A glutamate on the rim of a hydrophobic patch is the most distinctive residue of this site on the DUF4911 domain-containing protein from a Deltaproteobacteria bacterium. The starting design, a helical minibinder of 88 residues, meets it with both charged and aromatic side chains. All structures and outcomes here are computed, not measured, and each change in binding reflects how a structure prediction model rates that variant's interface.

Target sequence, which may be a single domain of the protein: MNSVVLRLARKDIAYVKFILEGYDGLGVMRTLDPYTARVVIEYPKAQYDVLASLIDALKKERVVKEVLSWQA

Starting binder sequence: MEEKIEKLVEKLLENDDDDFDLDFDFEEEANNNPELAYDLARRLAKQYAKKDKSALREMKNKYEEKMKSGKARFFYAHLVKFLSRALQ

Modelled complex:
Amino acid sequence: MNSVVLRLARKDIAYVKFILEGYDGLGVMRTLDPYTARVVIEYPKAQYDVLASLIDALKKERVVKEVLSWQA
Amino acid sequence: MEEKIEKLVEKLLENDDDDFDLDFDFEEEANNNPELAYDLARRLAKQYAKKDKSALREMKNKYEEKMKSGKARFFYAHLVKFLSRALQ
Repeated sequence: MNSVVLRLARKDIAYVKFILEGYDGLGVMRTLDPYTARVVIEYPKAQYDVLASLIDALKKERVVKEVLSWQA
Repeated sequence: MEEKIEKLVEKLLENDDDDFDLDFDFEEEANNNPELAYDLARRLAKQYAKKDKSALREMKNKYEEKMKSGKARFFYAHLVKFLSRALQ
């Protein structure tokens, strides 16, 4: 199982979780630090392309402020 | 991709029913291509922003219901987000 760590806009943590829940099996999000809005998404390797595309779209909306790391 | 997006926007503006009657499964495509879904929602909302606020509010309510169904949620959520900005 792979993971990605993101920094979000603080107001948008629930929004990202809501979006992920609309995808069947794309990823599961956990909040690492709610004050800095650091979250981790655990995802199957096969879902990388879709998840990366989603994150890129969310960056364009300034929902995702920074991708901190991708971990295999 | 640009031509495909333009055709989709045109068809969506002309078709007001709950079922987007397109040549392919639009909602499945949007789920598999979040950047397409984002660009389509942005462009569609831009066209809708030219309409009066009463029409915008009805469209927002319609898409909020589709968003709750879960299929193509990212597309509908972004469309609702953009329409809400236009209503402010």

In the starting model, the binder's third helix presents Pro34, Glu35 and Tyr38 to the helical stretch of the target running from Val50 to that glutamate, Glu61. The binder's fourth helix contributes Met67, and its fifth contributes Arg73, Phe74, His78 and Lys81. Each trial makes one substitution in the incumbent, the best design so far, and is judged against it.

In trial 1, Phe74Met ranks lower than the starting design. The phenylalanine projects from the fifth helix into a hydrophobic patch formed by target Ile19, Tyr23, Leu54, Ala57 and Leu58. With methionine there, the binder cannot be placed reliably on the target. The new side chain is also nonpolar, so the loss suggests that the patch prefers a broad, rigid ring to a flexible chain. Phe74 stays.

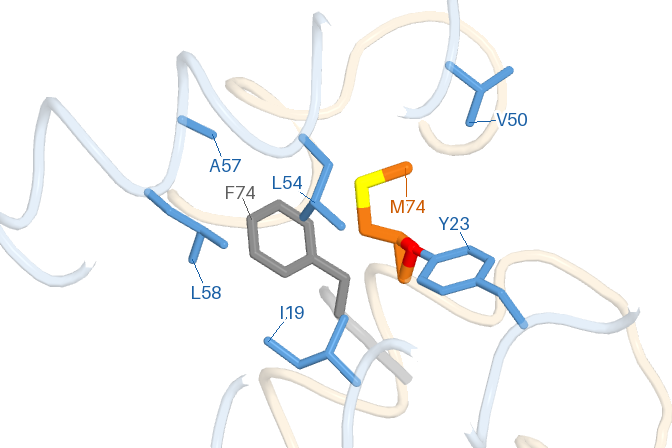
Phe74Met is shown with the old side chain in gray, the new one in orange, and target Ile19, Tyr23, Val50, Leu54, Ala57 and Leu58 in blue. Throughout, dashed lines are the polar contacts of just the one model drawn; some don't hold up in repeat predictions, and the text doesn't count them.

Trial 2 introduces Lys81Arg, which is predicted to bind better. Lysine at this fifth-helix position forms a salt bridge with target Glu61. Arginine keeps that bridge, adds another to target Asp12 and rests against target Tyr15, although it also approaches the positive charge of target Lys11. Its wide, planar guanidinium group can engage more than one carboxylate, which plausibly outweighs the repulsion. This variant becomes the incumbent.

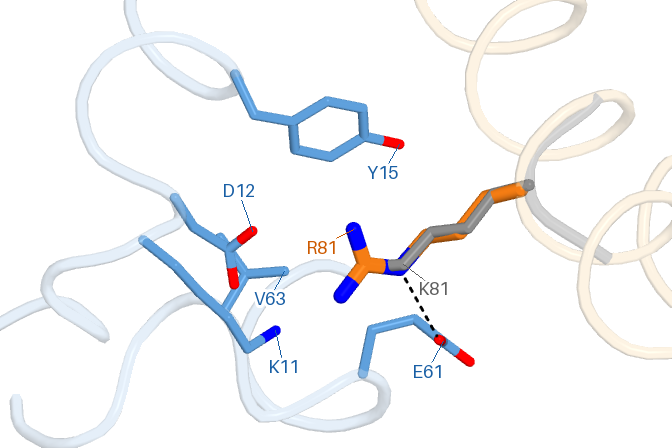
Lys81Arg is shown with target Lys11, Asp12, Tyr15, Glu61 and Val63.

Asn31Ala, in trial 3, is far inferior by the score. Asn31 lies in the binder's second helix and only grazes target Tyr23 and Val50, yet the alanine variant has no dependable docked arrangement. Such light contacts do not explain so large a loss. The asparagine is kept.

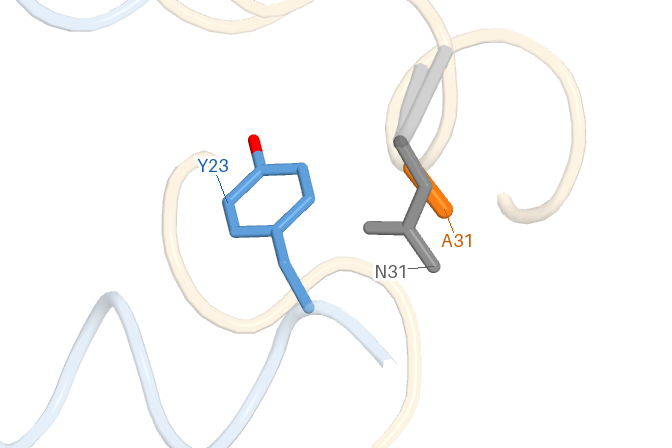
Asn31Ala is shown beside target Tyr23.

Trial 4 makes Asn31Glu at the same position, and the predicted effect is strongly negative. A small neutral amide at the edge of target Tyr23 and Val50 gives way to a longer, charged side chain, and the modelled complex becomes uncertain. Charge near a nonpolar surface could be costly, but it cannot account for the alanine result. A requirement for the particular size or hydrogen bonding of asparagine would fit both. The incumbent is unchanged.

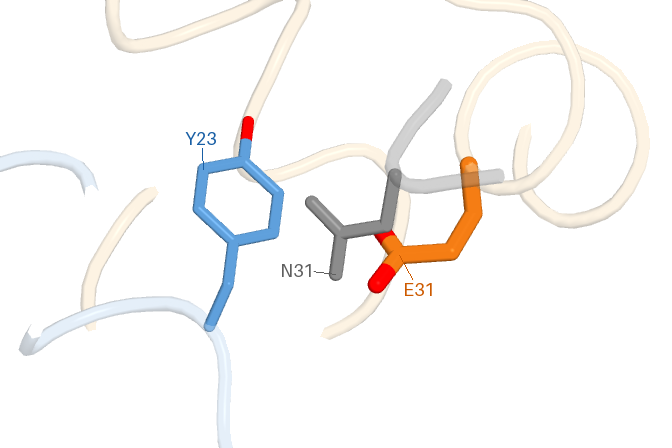
Asn31Glu is shown beside target Tyr23.

In trial 5, Phe74Leu underperforms in silico by a wide margin and is discarded. The original ring spans target Ile19 and Tyr23 on one side and Leu54, Ala57 and Leu58 on the other, while the leucine variant yields no trustworthy contacts to compare. Leucine is smaller and branched, and probably cannot cover the same surface. Together with the methionine result, this implies that hydrophobicity alone is insufficient here.

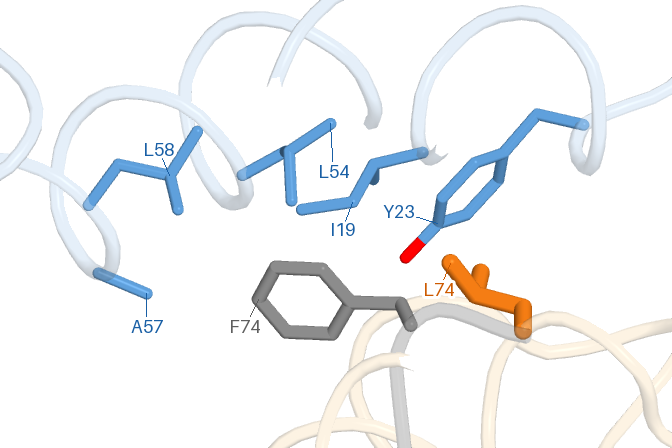
Phe74Leu is shown among target Ile19, Tyr23, Leu54, Ala57 and Leu58.

Met67Tyr ranks far lower in trial 6. The methionine reaches from the fourth helix to lie against target Phe18, and its replacement leaves the binder's position unresolved. Although aromatic rings often pair well, tyrosine is bulkier, less adaptable and tipped with a polar hydroxyl. The space beside Phe18 may suit only a side chain that can bend to fit it. Met67 is retained.

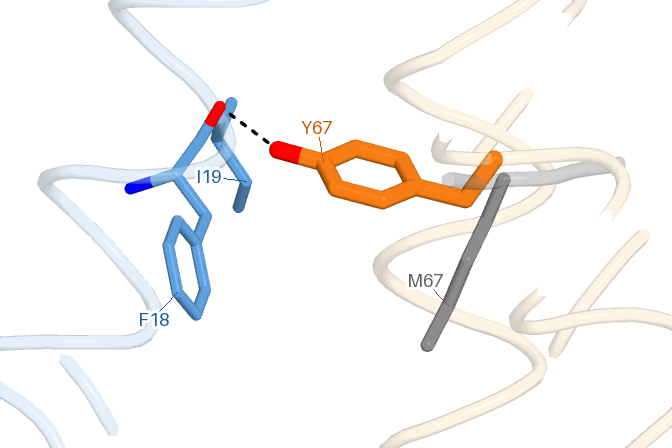
Met67Tyr is shown with target Phe18 and Ile19.

Trial 7, Arg81Gly, is predicted to bind much worse. Glycine removes the side chain that bridges target Asp12 and Glu61 and leans on Tyr15, and no convincing complex emerges. Glycine also tends to destabilize helices, so the loss may reflect a weakened fifth helix as well as the missing contacts. The trial does not separate these causes, and Arg81 remains.

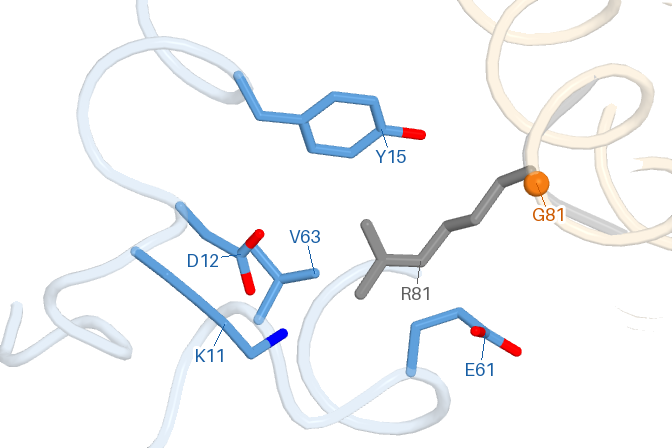
Arg81Gly is laid onto the earlier design's pose, with target Lys11, Asp12, Tyr15, Glu61 and Val63.

For Pro34Leu, in trial 8, the predicted effect is large and negative. Proline sits early in the third helix, fitted against target Val50, Ser53 and Leu54. The leucine variant cannot be docked with any certainty. Proline offers a compact nonpolar surface while restricting the backbone, and a longer, more mobile side chain may reproduce neither feature. The substitution is dropped.

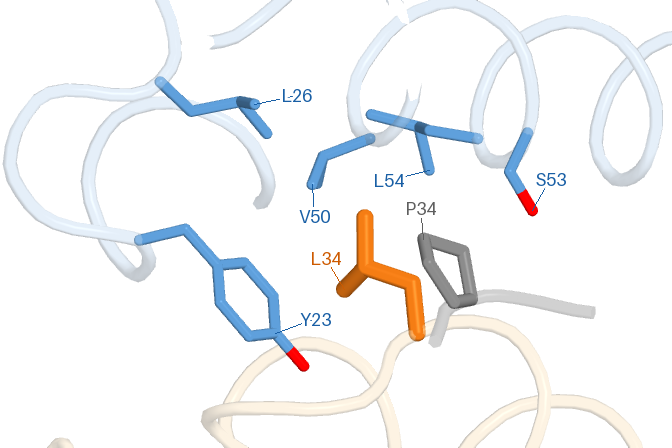
Pro34Leu is shown with target Tyr23, Leu26, Val50, Ser53 and Leu54.

In trial 9, Gly70Ala is inferior by the score. The glycine occupies the loop between the binder's fourth and fifth helices and makes only glancing contact with target Gly22. With alanine, the binding geometry is no longer well defined. The added methyl group might hinder close approach or disfavor a turn that glycine allows, but the contacts establish neither. The incumbent keeps Gly70.

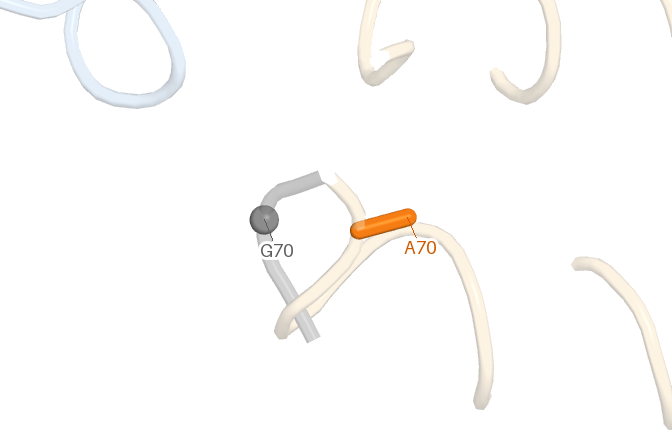
Gly70Ala is laid onto the earlier design's pose, with no target residue close enough to be drawn.

Glu35Arg underperforms severely in silico in trial 10. Glu35, in the third helix, touches target Ser53 and hydrogen bonds to it through the binder's backbone, while its carboxylate lies near the like charge of target Asp56. Reversing the charge could in principle relieve that repulsion, but the arginine variant has no reliable placement. Its bulk, or a positive charge near target Lys60, may be responsible. Glu35 is kept.

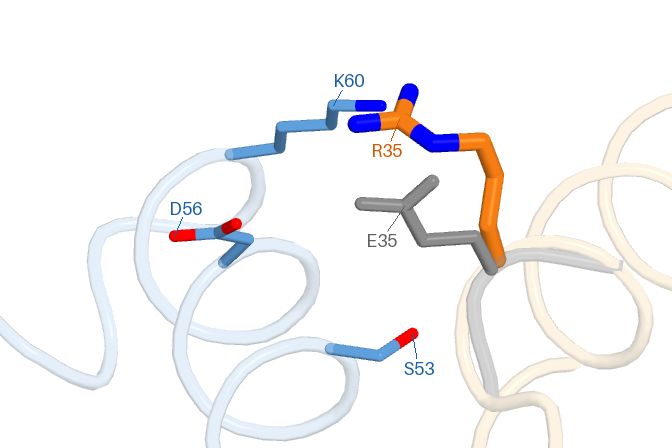
Glu35Arg is laid onto the earlier design's pose, with target Ser53, Asp56 and Lys60.

Trial 11 tests Pro34Ala, which ranks much lower than the incumbent. The proline's fit against target Val50, Ser53 and Leu54 again gives way to an uncertain complex. Because a small replacement fares poorly just as a large one does, crowding alone is an unlikely explanation. The shape of the proline ring, or its hold on the backbone, probably matters, and Pro34 stays.

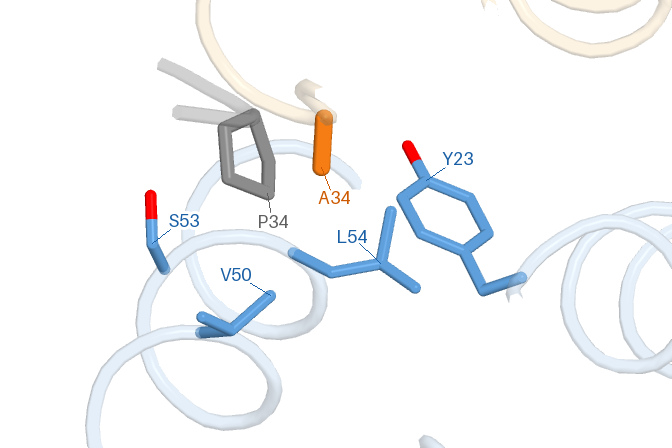
Pro34Ala is shown with target Tyr23, Val50, Ser53 and Leu54.

In trial 12, Glu35Gln ranks about level with the incumbent. Glutamine preserves the backbone hydrogen bond to target Ser53, adds hydrogen bonds to the backbone of that serine and to target Lys60, and removes the like charge near Asp56. It no longer makes the same packing contact with Ser53. These changes may offset one another, or exposed hydrogen bonds may gain little over bonds to water. The negative charge appears dispensable, but the substitution is not adopted.

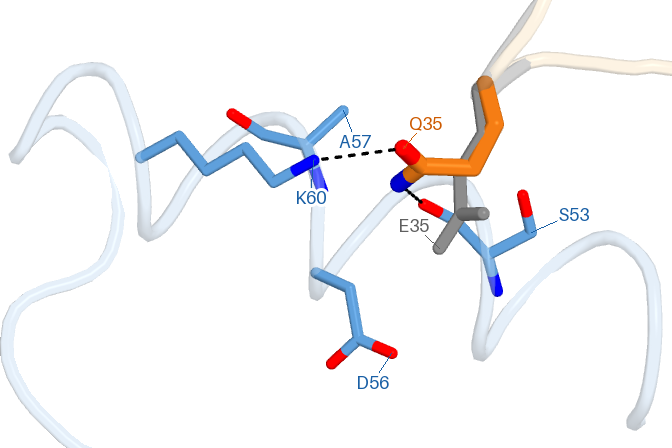
Glu35Gln is shown with target Ser53, Asp56, Ala57 and Lys60.

Leu79Val, in trial 13, outperforms the incumbent in silico. Neither leucine nor valine at this fifth-helix position makes persistent contact with the target, so direct contacts do not explain the gain. The smaller side chain might alter how the helix settles against the rest of the binder. Val79 is carried forward alongside Arg81.

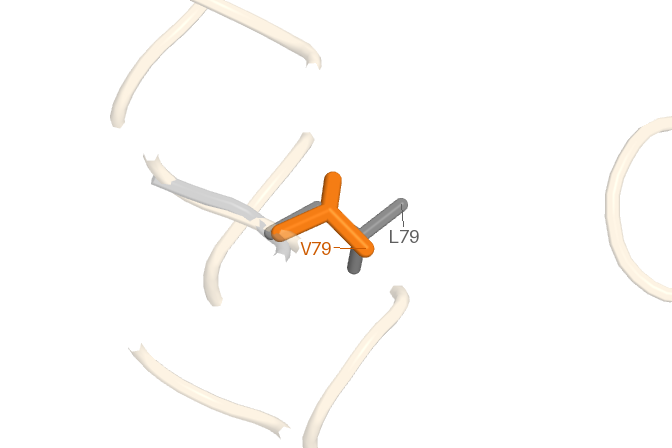
Leu79Val is shown with no target residue close enough to be drawn.

Trial 14 repeats Phe74Leu in the new incumbent, and it is again predicted to bind much worse. Phenylalanine still nestles among target Ile19, Tyr23, Leu54, Ala57 and Leu58, and leucine still gives no credible bound structure. The preference for the ring therefore holds with either leucine or valine at binder position 79. Phe74 is retained.

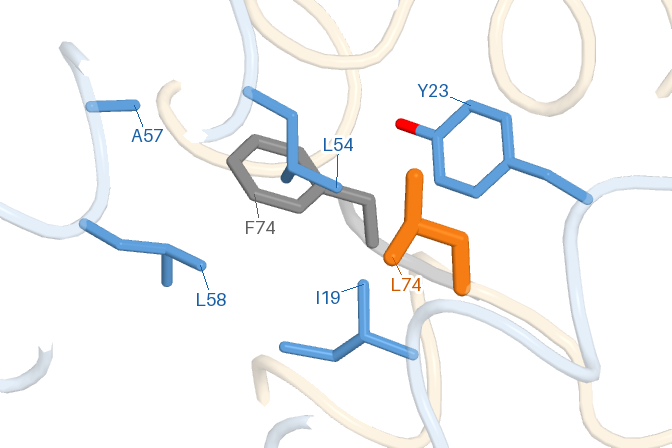
Phe74Leu is shown with target Ile19, Tyr23, Leu54, Ala57 and Leu58.

The predicted effect of Tyr38His, in trial 15, is negative. In the incumbent, this third-helix tyrosine lies across target Ala57, Lys60 and Glu61 and hydrogen bonds to Glu61. Histidine does the same, and the differences appear elsewhere. Binder His78 gains contact with Glu61, but binder Arg81 loses its salt bridge to that residue, and binder Glu35 and Ala77 lose their packing against target Ser53 and Tyr15, respectively. The smaller ring may keep its own partners at the price of shifting the wider interface. Tyr38 stays.

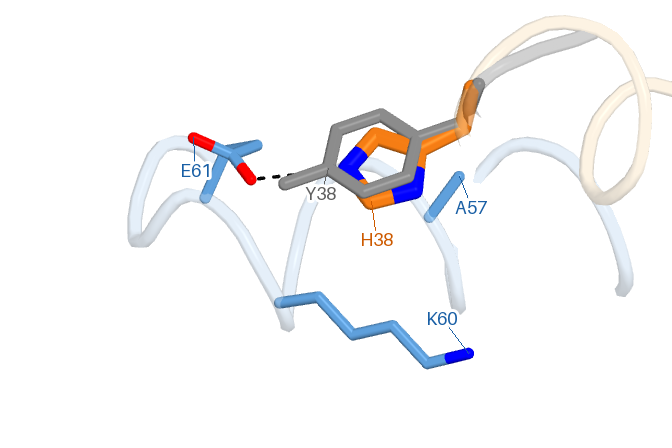
Tyr38His is shown with target Ala57, Lys60 and Glu61.

In trial 16, Asn31Ala is applied to the present incumbent and ranks far lower. The asparagine now sits against target Tyr23, which it only brushed earlier, and the alanine variant once more lacks a well-determined position. Losing that contact may contribute, although the substitution is also very costly when the contact is faint. An additional role in shaping the end of the second helix is possible. Asn31 remains.

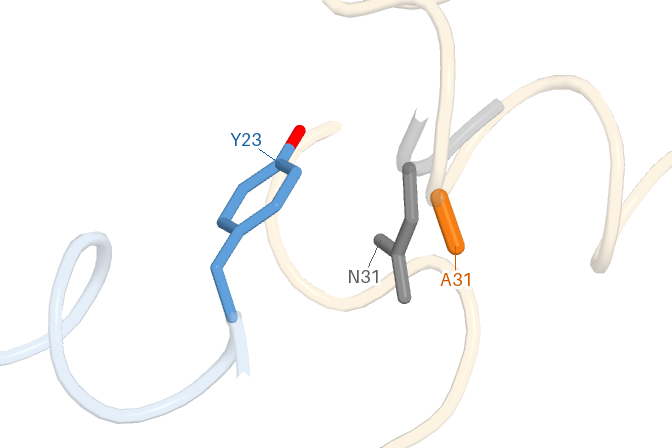
Asn31Ala is shown next to target Tyr23.

Trial 17 introduces His78Met, which is far superior by the score. Histidine at this fifth-helix position both touches target Tyr15 and hydrogen bonds to it, whereas methionine keeps only the packing. Elsewhere, binder Arg81 gains a hydrogen bond to the backbone of target Glu61. Binder Glu35 loses its packing against target Ser53 and its unfavorable proximity to Asp56, and binder Phe74 loses contact with target Leu58. A flexible nonpolar side chain plausibly suits the edge of the hydrophobic patch better than a polar ring, even at the cost of a hydrogen bond. Met78 is adopted.

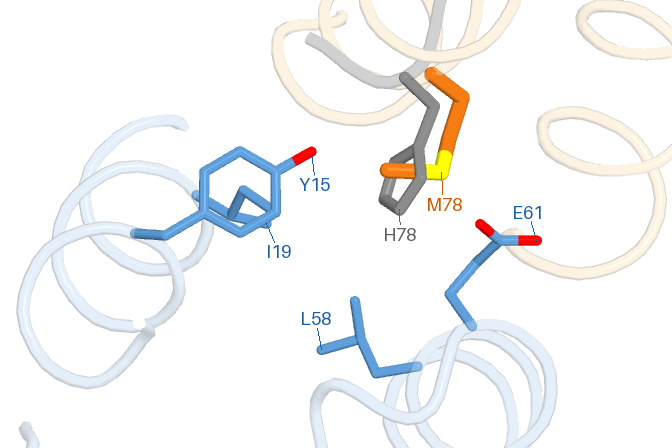
His78Met is shown with target Tyr15, Ile19, Leu58 and Glu61.

The best design overall combines Lys81Arg, Leu79Val and His78Met. It is predicted to bind far better than the starting design, and its interface is modelled with confidence.

Final binder sequence: MEEKIEKLVEKLLENDDDDFDLDFDFEEEANNNPELAYDLARRLAKQYAKKDKSALREMKNKYEEKMKSGKARFFYAMVVRFLSRALQ

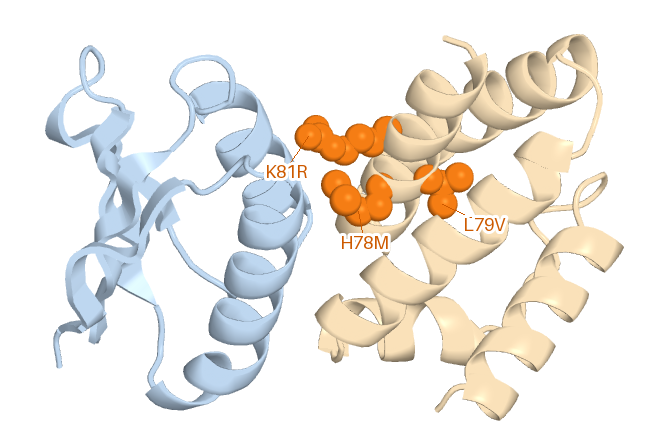
The whole final complex is shown with the target in pale blue, the binder in pale orange, and the side chains that differ from the start as orange spheres.

The predictions favor a binder that covers this target's hydrophobic patch with closely matched side chains. Binder position 74 calls for phenylalanine against target Ile19, Tyr23, Leu54 and Ala57, in preference to leucine or methionine. Beside the target's aromatic residues, flexible nonpolar chains are preferred: methionine over histidine at binder position 78, against Tyr15, and methionine over tyrosine at position 67, against Phe18. Binder Arg73 also lies against target Phe18 and Gly22 and hydrogen bonds to the Phe18 backbone, though no trial tests it.

Around target Glu61, the predictions favor tyrosine at binder position 38 for packing and hydrogen bonding, and arginine at position 81 for a salt bridge and a hydrogen bond to the target backbone. The earlier bridge from that arginine to target Asp12 is absent from the final model. Binder Phe82 and Arg85, both untested, add packing and a salt bridge at Glu61. Away from direct contact, valine is preferred to leucine at binder position 79.

At the margins, the predictions favor keeping binder Asn31, Pro34 and Gly70, and they accept either glutamate or glutamine at position 35. They argue against arginine at 35, histidine at 38 and glycine at 81, and against assuming that a residue with little target contact is free to change.